# Reshaping a minibinder against a bacterial bAvd-like protein

The target is a bacterial bAvd-like domain-containing protein, and its sequence here may cover a single domain. The binding site is mostly helical, with aromatic and aliphatic side chains set among polar and charged ones. Every structure and binding effect described here comes from computation rather than experiment.

Target sequence: MSSGSIPTVYVQWETFLHWLLDRTEGFPKRLRFTLTSRIDNRALDVFERLVEARYSRDKINLLSAINRDLEILRLLLRIAHDRRALDHRAFDHATVQIDTTGRMIGGWLRQQRQRSNTR

The starting binder, 65 residues long: PLPGETPGERRDRIYDELGPLARRKAYYAELLIEALDRGDPPEVIDAINDILLEIFAEDRRVMAS

This is the structural model for those sequences.
């Protein structure tokens, strides 16, 4: 039984992360040390927190932090799109992938709260 | 990449192929959440996870094409 983790969210984010890093590699140089670095670092932070959440007793707090990071990423990618660093199709793809990840995180959070309530 | 395909044509093809996969992924992600909420048997959870893993593998194949 997959009671302690949802390994599919890890695979979802890893797949998205590879795509995202390929996209940000092509951002204009003037954005590299500001917008690009913030996007890359936030996405890597989500990845690290997903790994930590598998082994931590503090899963609810980690998953909640991931939700905040996903919202920040969505906003940063909107800025990248507005500045034409991402075309419309890439931005739409990223939005959909972040939304799907957020649904999986929400499911994991709900599972964790149920386990807390059934002690 | 396909023979004679421009970079722009490849980009459009890849996103055309990723779009339907993203819809399927979102659908089965919701089914997984609902099954977990109901407390469905491990067999149901595993079946949904297997479908999601196949979609992720297809995403990677499309991105590499």
């Amino acid at each position: 039984m997959s009671s302690g983790s949802i390994p599919t969210v890890y695979v979802q984010w890893e797949t998205f992360l590879h795509w995202l890093l390929d996209r940000t590699e092509g951002f204009p140089k003037r954005l590299r040390f500001t917008l690009t670095s913030r996007i890359d670092n936030r996405a890597l932070d989500v990845f690290e927190r997903l790994v930590e959440a598998r082994y931590s007793r503090d899963k609810i707090n980690l998953l909640s932090a991931i939700n905040r990071d996903l919202e920040i990423l969505r906003l940063l990618l909107r800025i990248a799109h507005d500045r034409r660093a991402l075309d419309h199709r890439a931005f739409d793809h990223a939005t959909v992938q972040i939304d799907t990840t957020g649904r999986m995180i929400g499911g994991w959070l709900r599972q964790q709260r149920q386990r807390s309530n059934t002690r | 990449p396909l023979p004679g395909e421009t970079p722009g044509e490849r980009r459009d093809r890849i996103y055309d192929e990723l779009g339907p996969l993203a819809r399927r992924k979102a659908y089965y992600a919701e089914l997984l959440i609902e099954a977990l909420d109901r407390g469905d048997p491990p067999e149901v959870i595993d079946a949904i996870n297997d479908i999601l893993l196949e979609i992720f593998a297809e995403d990677r194949r499309v991105m590499a094409s």

Two binder helices form the starting interface. On the first, Y15 lies against target W19, R89, A90 and H93, and K25 hydrogen-bonds to target Q12 and Q97. Salt bridges join R11 to target D87, D12 and D16 to target R89, and D37 to target R110. The second helix runs along target T8, V11, Q12, T15 and W19.

Each variant is built from and compared with the current lead, initially this starting design. Residues belong to the binder unless marked as the target's.

## G19L

With G19L, in the first helix, the design is predicted to bind worse. Glycine has no stable target contact, and leucine only grazes target V96. Elsewhere, R11 loses its salt bridge to target D87 and K25 its packing against target Q12 and T100, suggesting a shift in how the helix sits. The starting design remains the current lead.

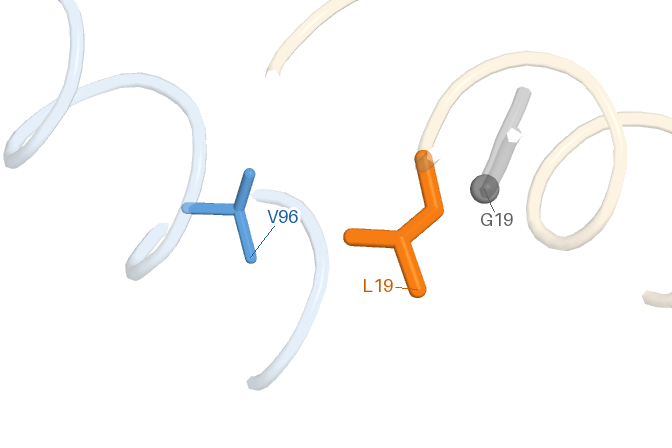
G19L beside target V96, with the old side chain in gray, the new one in orange and the target in blue. In every panel, a dashed line is a polar contact in that particular model; the text counts only contacts that most of the models share.

## R11M, L18E, L32F and M63L

Combining R11M, L18E, L32F and M63L is expected to hurt greatly, and the variant is dropped. No reliable complex emerges, so only the old contacts offer clues. Methionine cannot replace the charge that pairs R11 with target D87, and glutamate puts a charge where L18 rests against target H93. The individual effects cannot be separated.

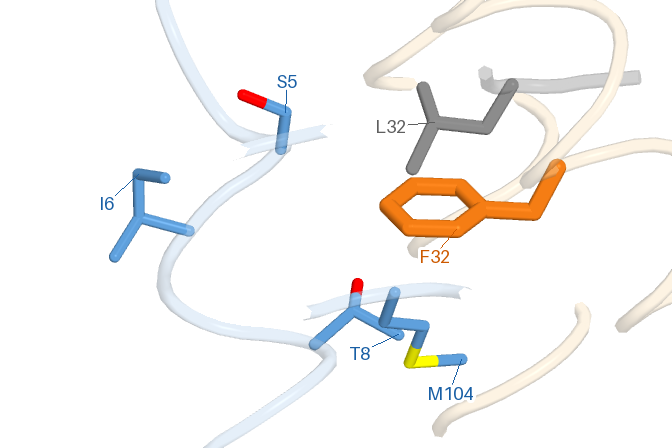
L32F with target S5, I6, T8 and M104.

## D12I and Y15F

The first-helix pair D12I and Y15F is predicted to bind far worse. Isoleucine gives up the salt bridge and backbone hydrogen bond between D12 and target R89. Phenylalanine still meets target R89, A90 and H93, but lacks tyrosine's hydroxyl and loses both the hydrogen bond and the packing with target W19. Either loss could matter, and neither change is kept.

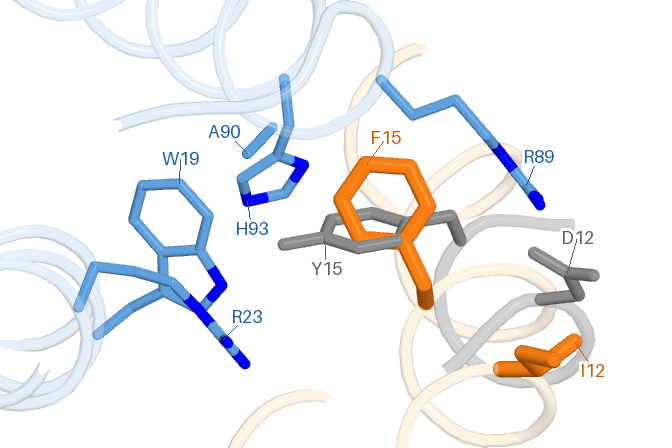
Y15F and D12I with target W19, R23, R89, A90 and H93.

## L32A and L52V

Shortening one leucine on each helix, through L32A and L52V, is expected to hurt severely. In the current lead, L32 brushes target I6 and T8, while L52 sits against that same threonine. The variant cannot be placed with confidence and is discarded. The smaller side chains may leave gaps at the interface or between the binder's helices.

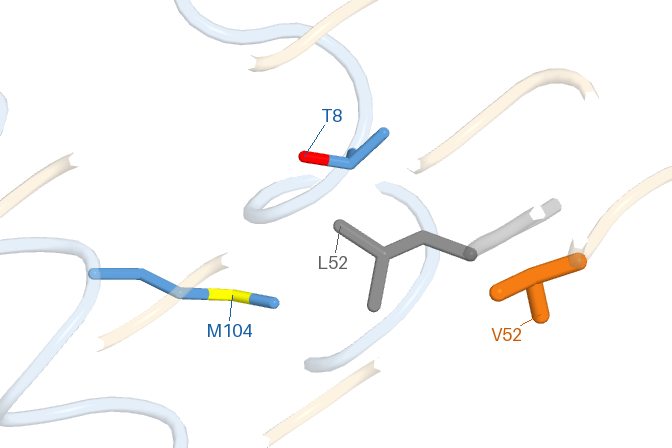
L52V near target T8 and M104, with the variant laid onto the earlier design's pose.

## I33V

I33V, in the first helix, is predicted to bind better. Both residues lie against target G107, so the contacts do not explain the gain. Because glycine has no side chain, this spot allows a close approach to the target's backbone, which may suit the smaller valine. This variant becomes the current lead.

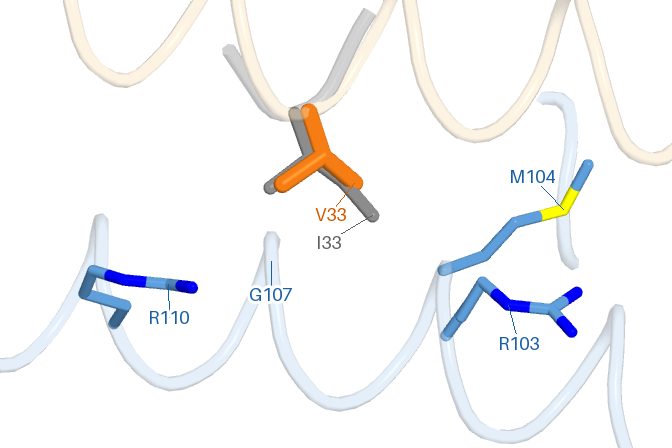
I33V with target R103, M104, G107 and R110.

## Y15W, V33I, L53V and R60E

Together, Y15W, V33I, L53V and R60E are expected to hurt badly. No dependable binding mode is found. Tryptophan may be too large for the place Y15 holds beside target W19 and H93, valine shortens the reach toward target T8 and V11, and glutamate reverses the charge of a residue that hydrogen-bonds to target T15. V33I also undoes the previous gain. The current lead stands.

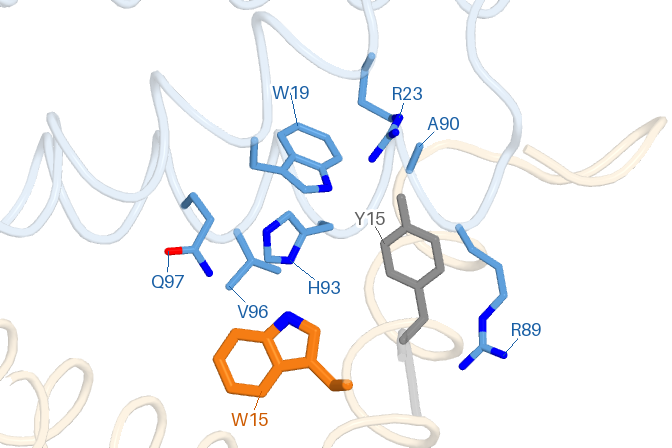
Y15W overlaid on the earlier design's pose, among target residues including W19, R89, A90 and H93.

## G19L and F56L

A variant carrying G19L and F56L is predicted to bind better, and both changes carry forward. On the second helix, F56 contacts target T8, V11 and Q12, whereas L56 contacts target V11, Q12 and T15. R60 also gains packing against that last threonine. L19 has no stable target contact and was unfavorable alone, so F56L is the likelier source of the gain, although it is not tested separately.

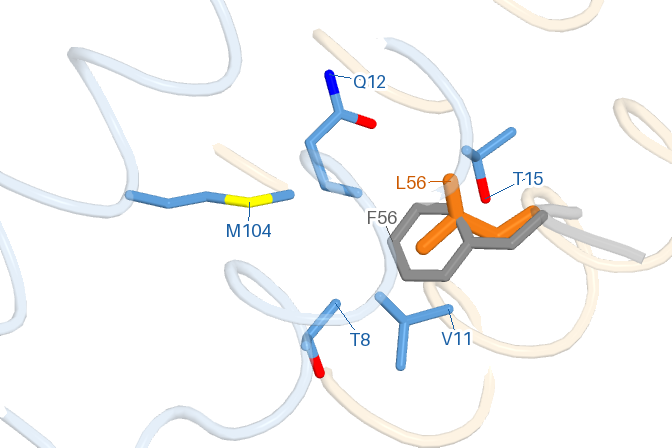
F56L with target T8, V11, Q12, T15 and M104.

## L18F, L32F, L36M and L56I

The changes L18F, L32F, L36M and L56I are expected to help, and all enter the current lead. F18 keeps leucine's contact with target H93 and adds target W19. F32 reaches target M104 and G107, where L32 had no steady partner. M36 retains packing against target G107 and Q111 and adds a backbone hydrogen bond with target Q114, while I56 keeps the partners of L56.

Broader nonpolar coverage plausibly explains the gain, but no single change can claim it. L32F also appeared in an unfavorable combination earlier, a reminder that a group's outcome does not judge each member.

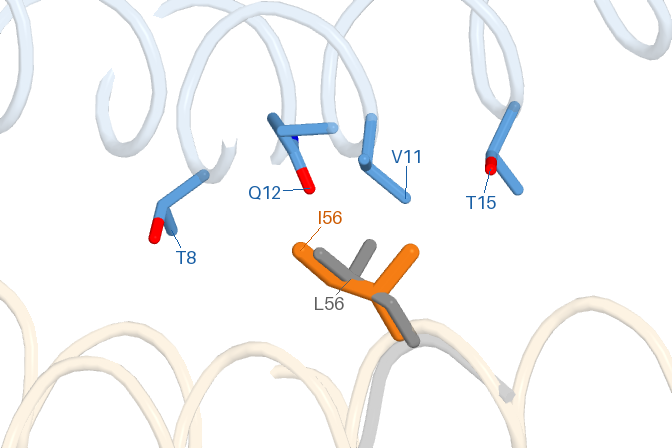
L56I with target T8, V11, Q12 and T15.

## E30L

E30L leaves predicted binding about the same and is not adopted. The first-helix glutamate forms a salt bridge with target R103, which leucine only skims. A26 gains a backbone hydrogen bond with that arginine, perhaps offsetting the loss.

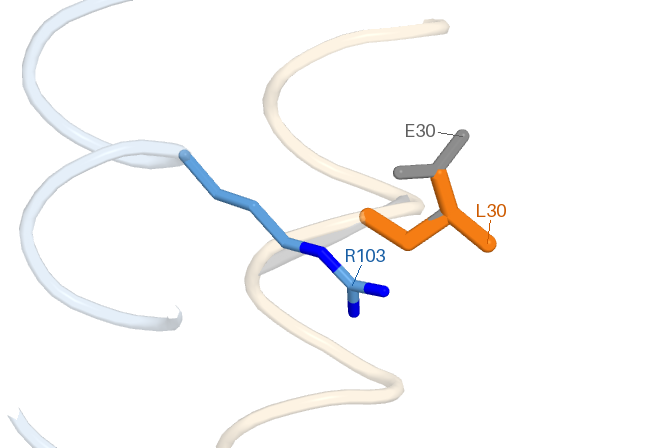
E30L beside target R103.

## V33D and D59S

With V33D and D59S, the design is predicted to bind worse. V33 packs against target R103 and R110; aspartate instead makes a salt bridge to target R110 and a hydrogen bond to the backbone of target G107. Serine loses the faint contacts of D59 with target T15 and Q97. The new bonds may not repay the cost of stripping water from aspartate, though D59S could contribute too. Both changes are dropped.

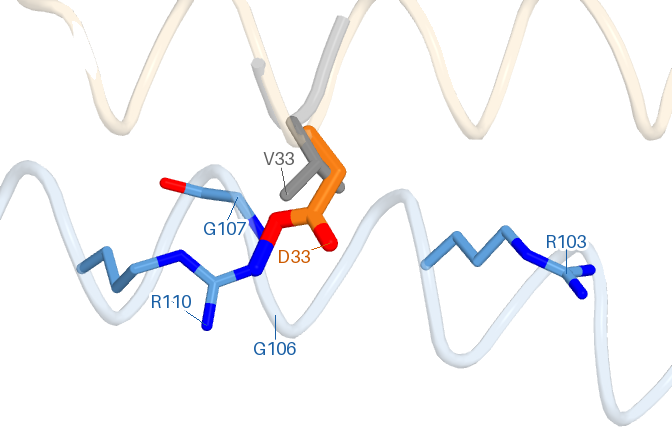
V33D with target R103, G106, G107 and R110.

## F18H and M36Y

Introducing F18H and M36Y into the first helix is expected to hurt greatly. The variant has no trustworthy placement and is set aside. Histidine is more polar than the phenylalanine lying against target W19 and H93, and a rigid tyrosine may not fit where flexible methionine meets target G107 and Q111.

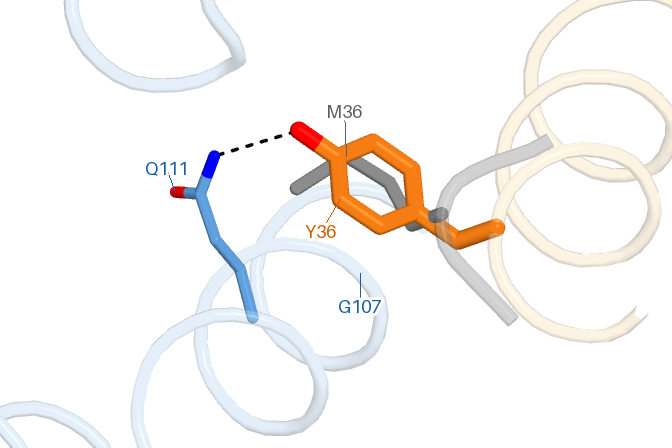
M36Y with target G107 and Q111.

## N49I

The single change N49I gives a variant predicted to bind far worse. In the current lead, this second-helix asparagine hydrogen-bonds to target T8, which an isoleucine side chain cannot do. The new complex is too uncertain to interpret, but the result suggests a need for a polar group here. N49 stays.

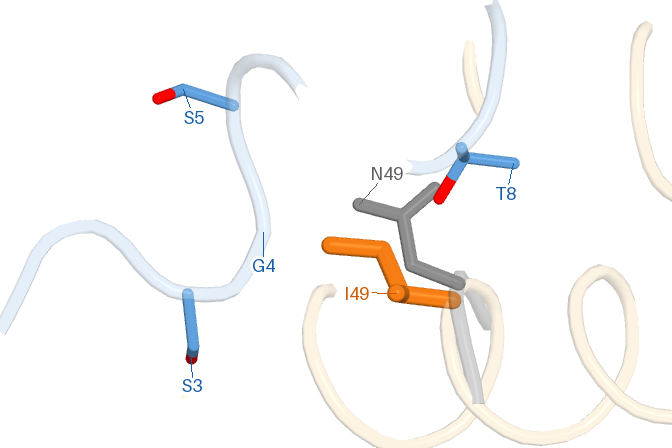
N49I near target S3, G4, S5 and T8, superimposed on the earlier design's pose.

## D37E

D37E is expected to make little difference to binding, so the current lead keeps aspartate. Glutamate preserves the salt bridge from the first helix to target R110, loses the packing against it, and adds a backbone hydrogen bond with target Q114. Either length of acidic side chain seems acceptable beside this flexible arginine.

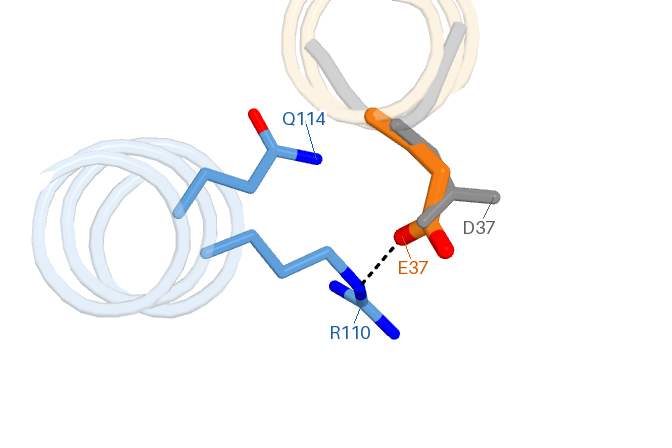
D37E with target R110 and Q114.

## D46L

On the second helix, D46L is expected to hurt severely and is rejected. Aspartate only grazes target S3, and the leucine variant yields no reliable complex, so the contacts do not account for an effect this large. The acidic group might instead support the binder's own structure or its charge balance.

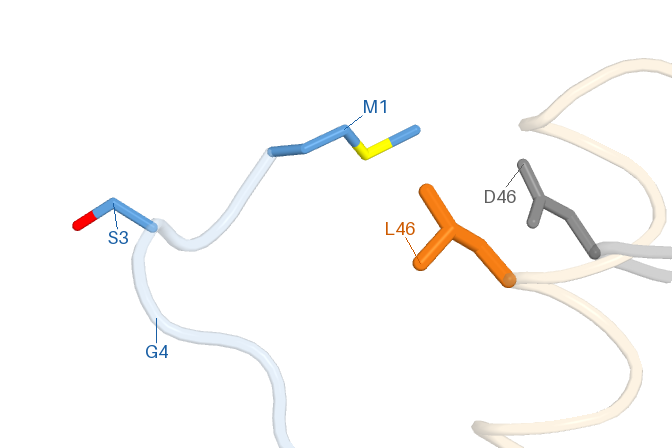
D46L with target M1, S3 and G4.

## D46E

At the same position, D46E is predicted to bind about as well as the current lead, which stays unchanged. Glutamate lacks even the light contact with target S3. Set beside D46L, this suggests that charge or polarity matters more here than touching the target.

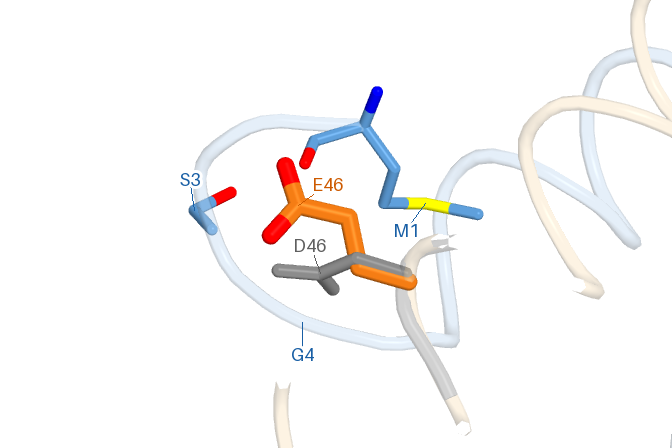
D46E with target M1, S3 and G4.

## Y15K and L19I

Pairing Y15K with L19I produces a design predicted to bind far worse. Its position on the target is uncertain, and it is not kept. Lysine removes the ring lying against target W19, R89, A90 and H93 and could be repelled by the arginine. L19 only brushes target R89, making Y15K the stronger suspect, though unproven.

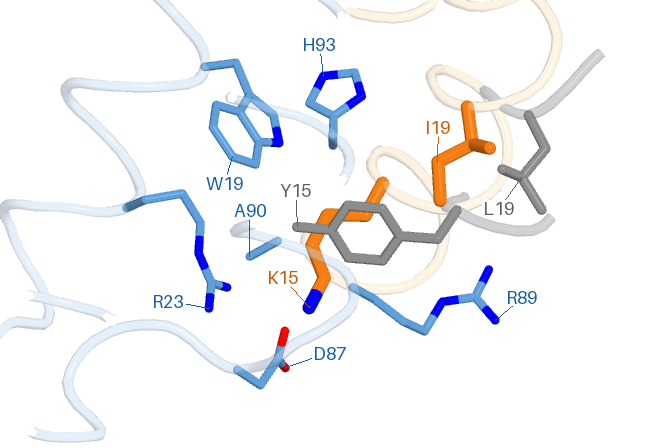
Y15K and L19I with target W19, R23, D87, R89, A90 and H93.

## E30F, F32L, M36Y and L53A

As a group, E30F, F32L, M36Y and L53A are expected to hurt greatly, and none is retained. No convincing complex is obtained. F32L and L53A shrink side chains that cover target M104 and G107, and target T8 and V11, respectively. E30F removes the charge paired with target R103, and M36Y may crowd target G107. Any of these could contribute.

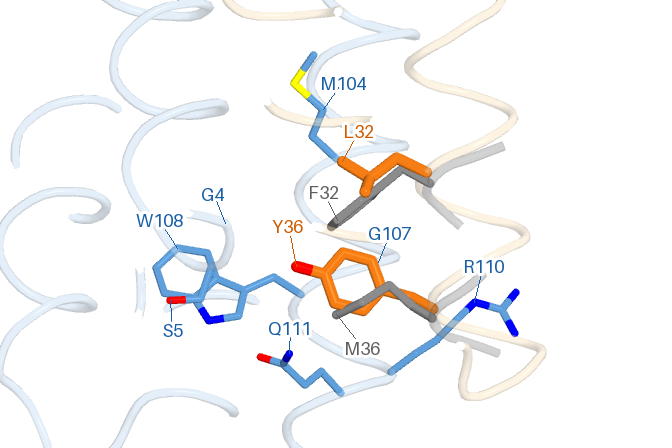
F32L and M36Y laid onto the earlier design's pose, near target residues including M104, G107, W108 and Q111.

## Y15D

On its own, Y15D is predicted to bind far worse, so tyrosine stays. Aspartate gains a salt bridge with target R23 and still touches target R89, but loses the packing against target W19, A90 and H93. Both it and D12 now sit near the like charge of target D87. The new ion pair apparently cannot make up for the lost ring and added repulsion.

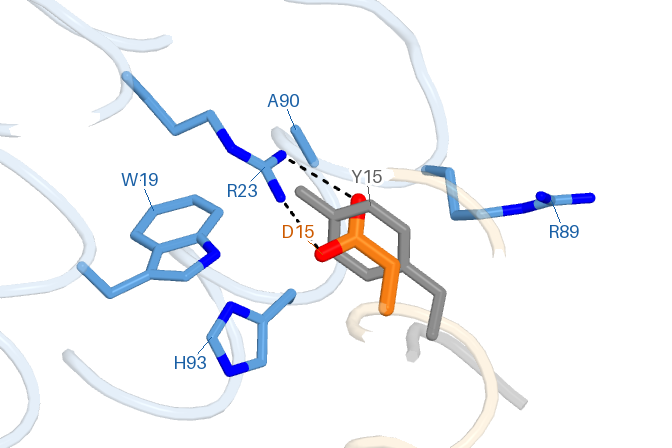
Y15D with target W19, R23, R89, A90 and H93.

## The resulting design

The best design overall is the one formed by adding L18F, L32F, L36M and L56I. Relative to the start, it carries L18F, G19L, L32F, I33V, L36M and F56I. It is predicted to bind far better than the starting design, with a confidently modelled interface.

Final sequence: PLPGETPGERRDRIYDEFLPLARRKAYYAELFVEAMDRGDPPEVIDAINDILLEIIAEDRRVMAS

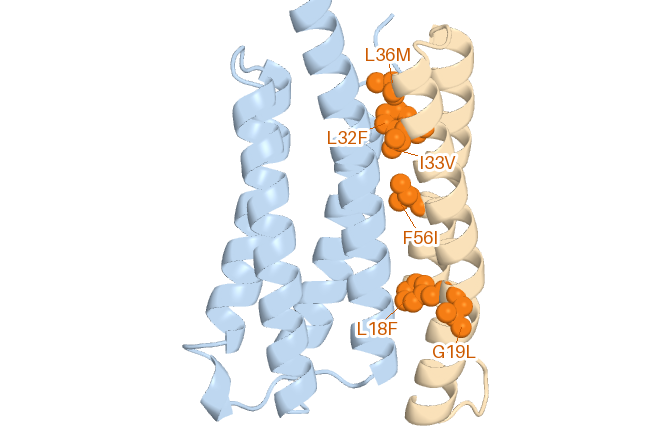
The whole final complex, with the target in pale blue, the binder in pale orange and side chains that differ from the start as orange spheres.

## What this target wants from a binder

The predictions favor aromatic side chains against target W19 and H93, supplied by Y15 and F18. Farther along the first helix, they favor nonpolar coverage from target R103 to Q111, with a ring at 32, a compact valine at 33 and a flexible methionine at 36. On the second helix, aliphatic L52, L53 and I56 cover the strip from target T8 to T15. Among these positions, only 15 and 33 are probed by single changes; the other preferences rest on combinations.

Polar residues complete the modelled interface. K25 hydrogen-bonds to target Q12 and Q97, R60 to target T15, and N49 to target T8. Either aspartate or glutamate serves at 37 and 46, while the salt bridge from E30 appears dispensable.

The predictions argue against a charged residue in place of Y15, against hydrophobic replacements at 46 and 49, and, less certainly, against a charge at 33 or smaller side chains at 32, 52 and 53. They favor keeping well-fitted nonpolar packing over trading it for a new salt bridge.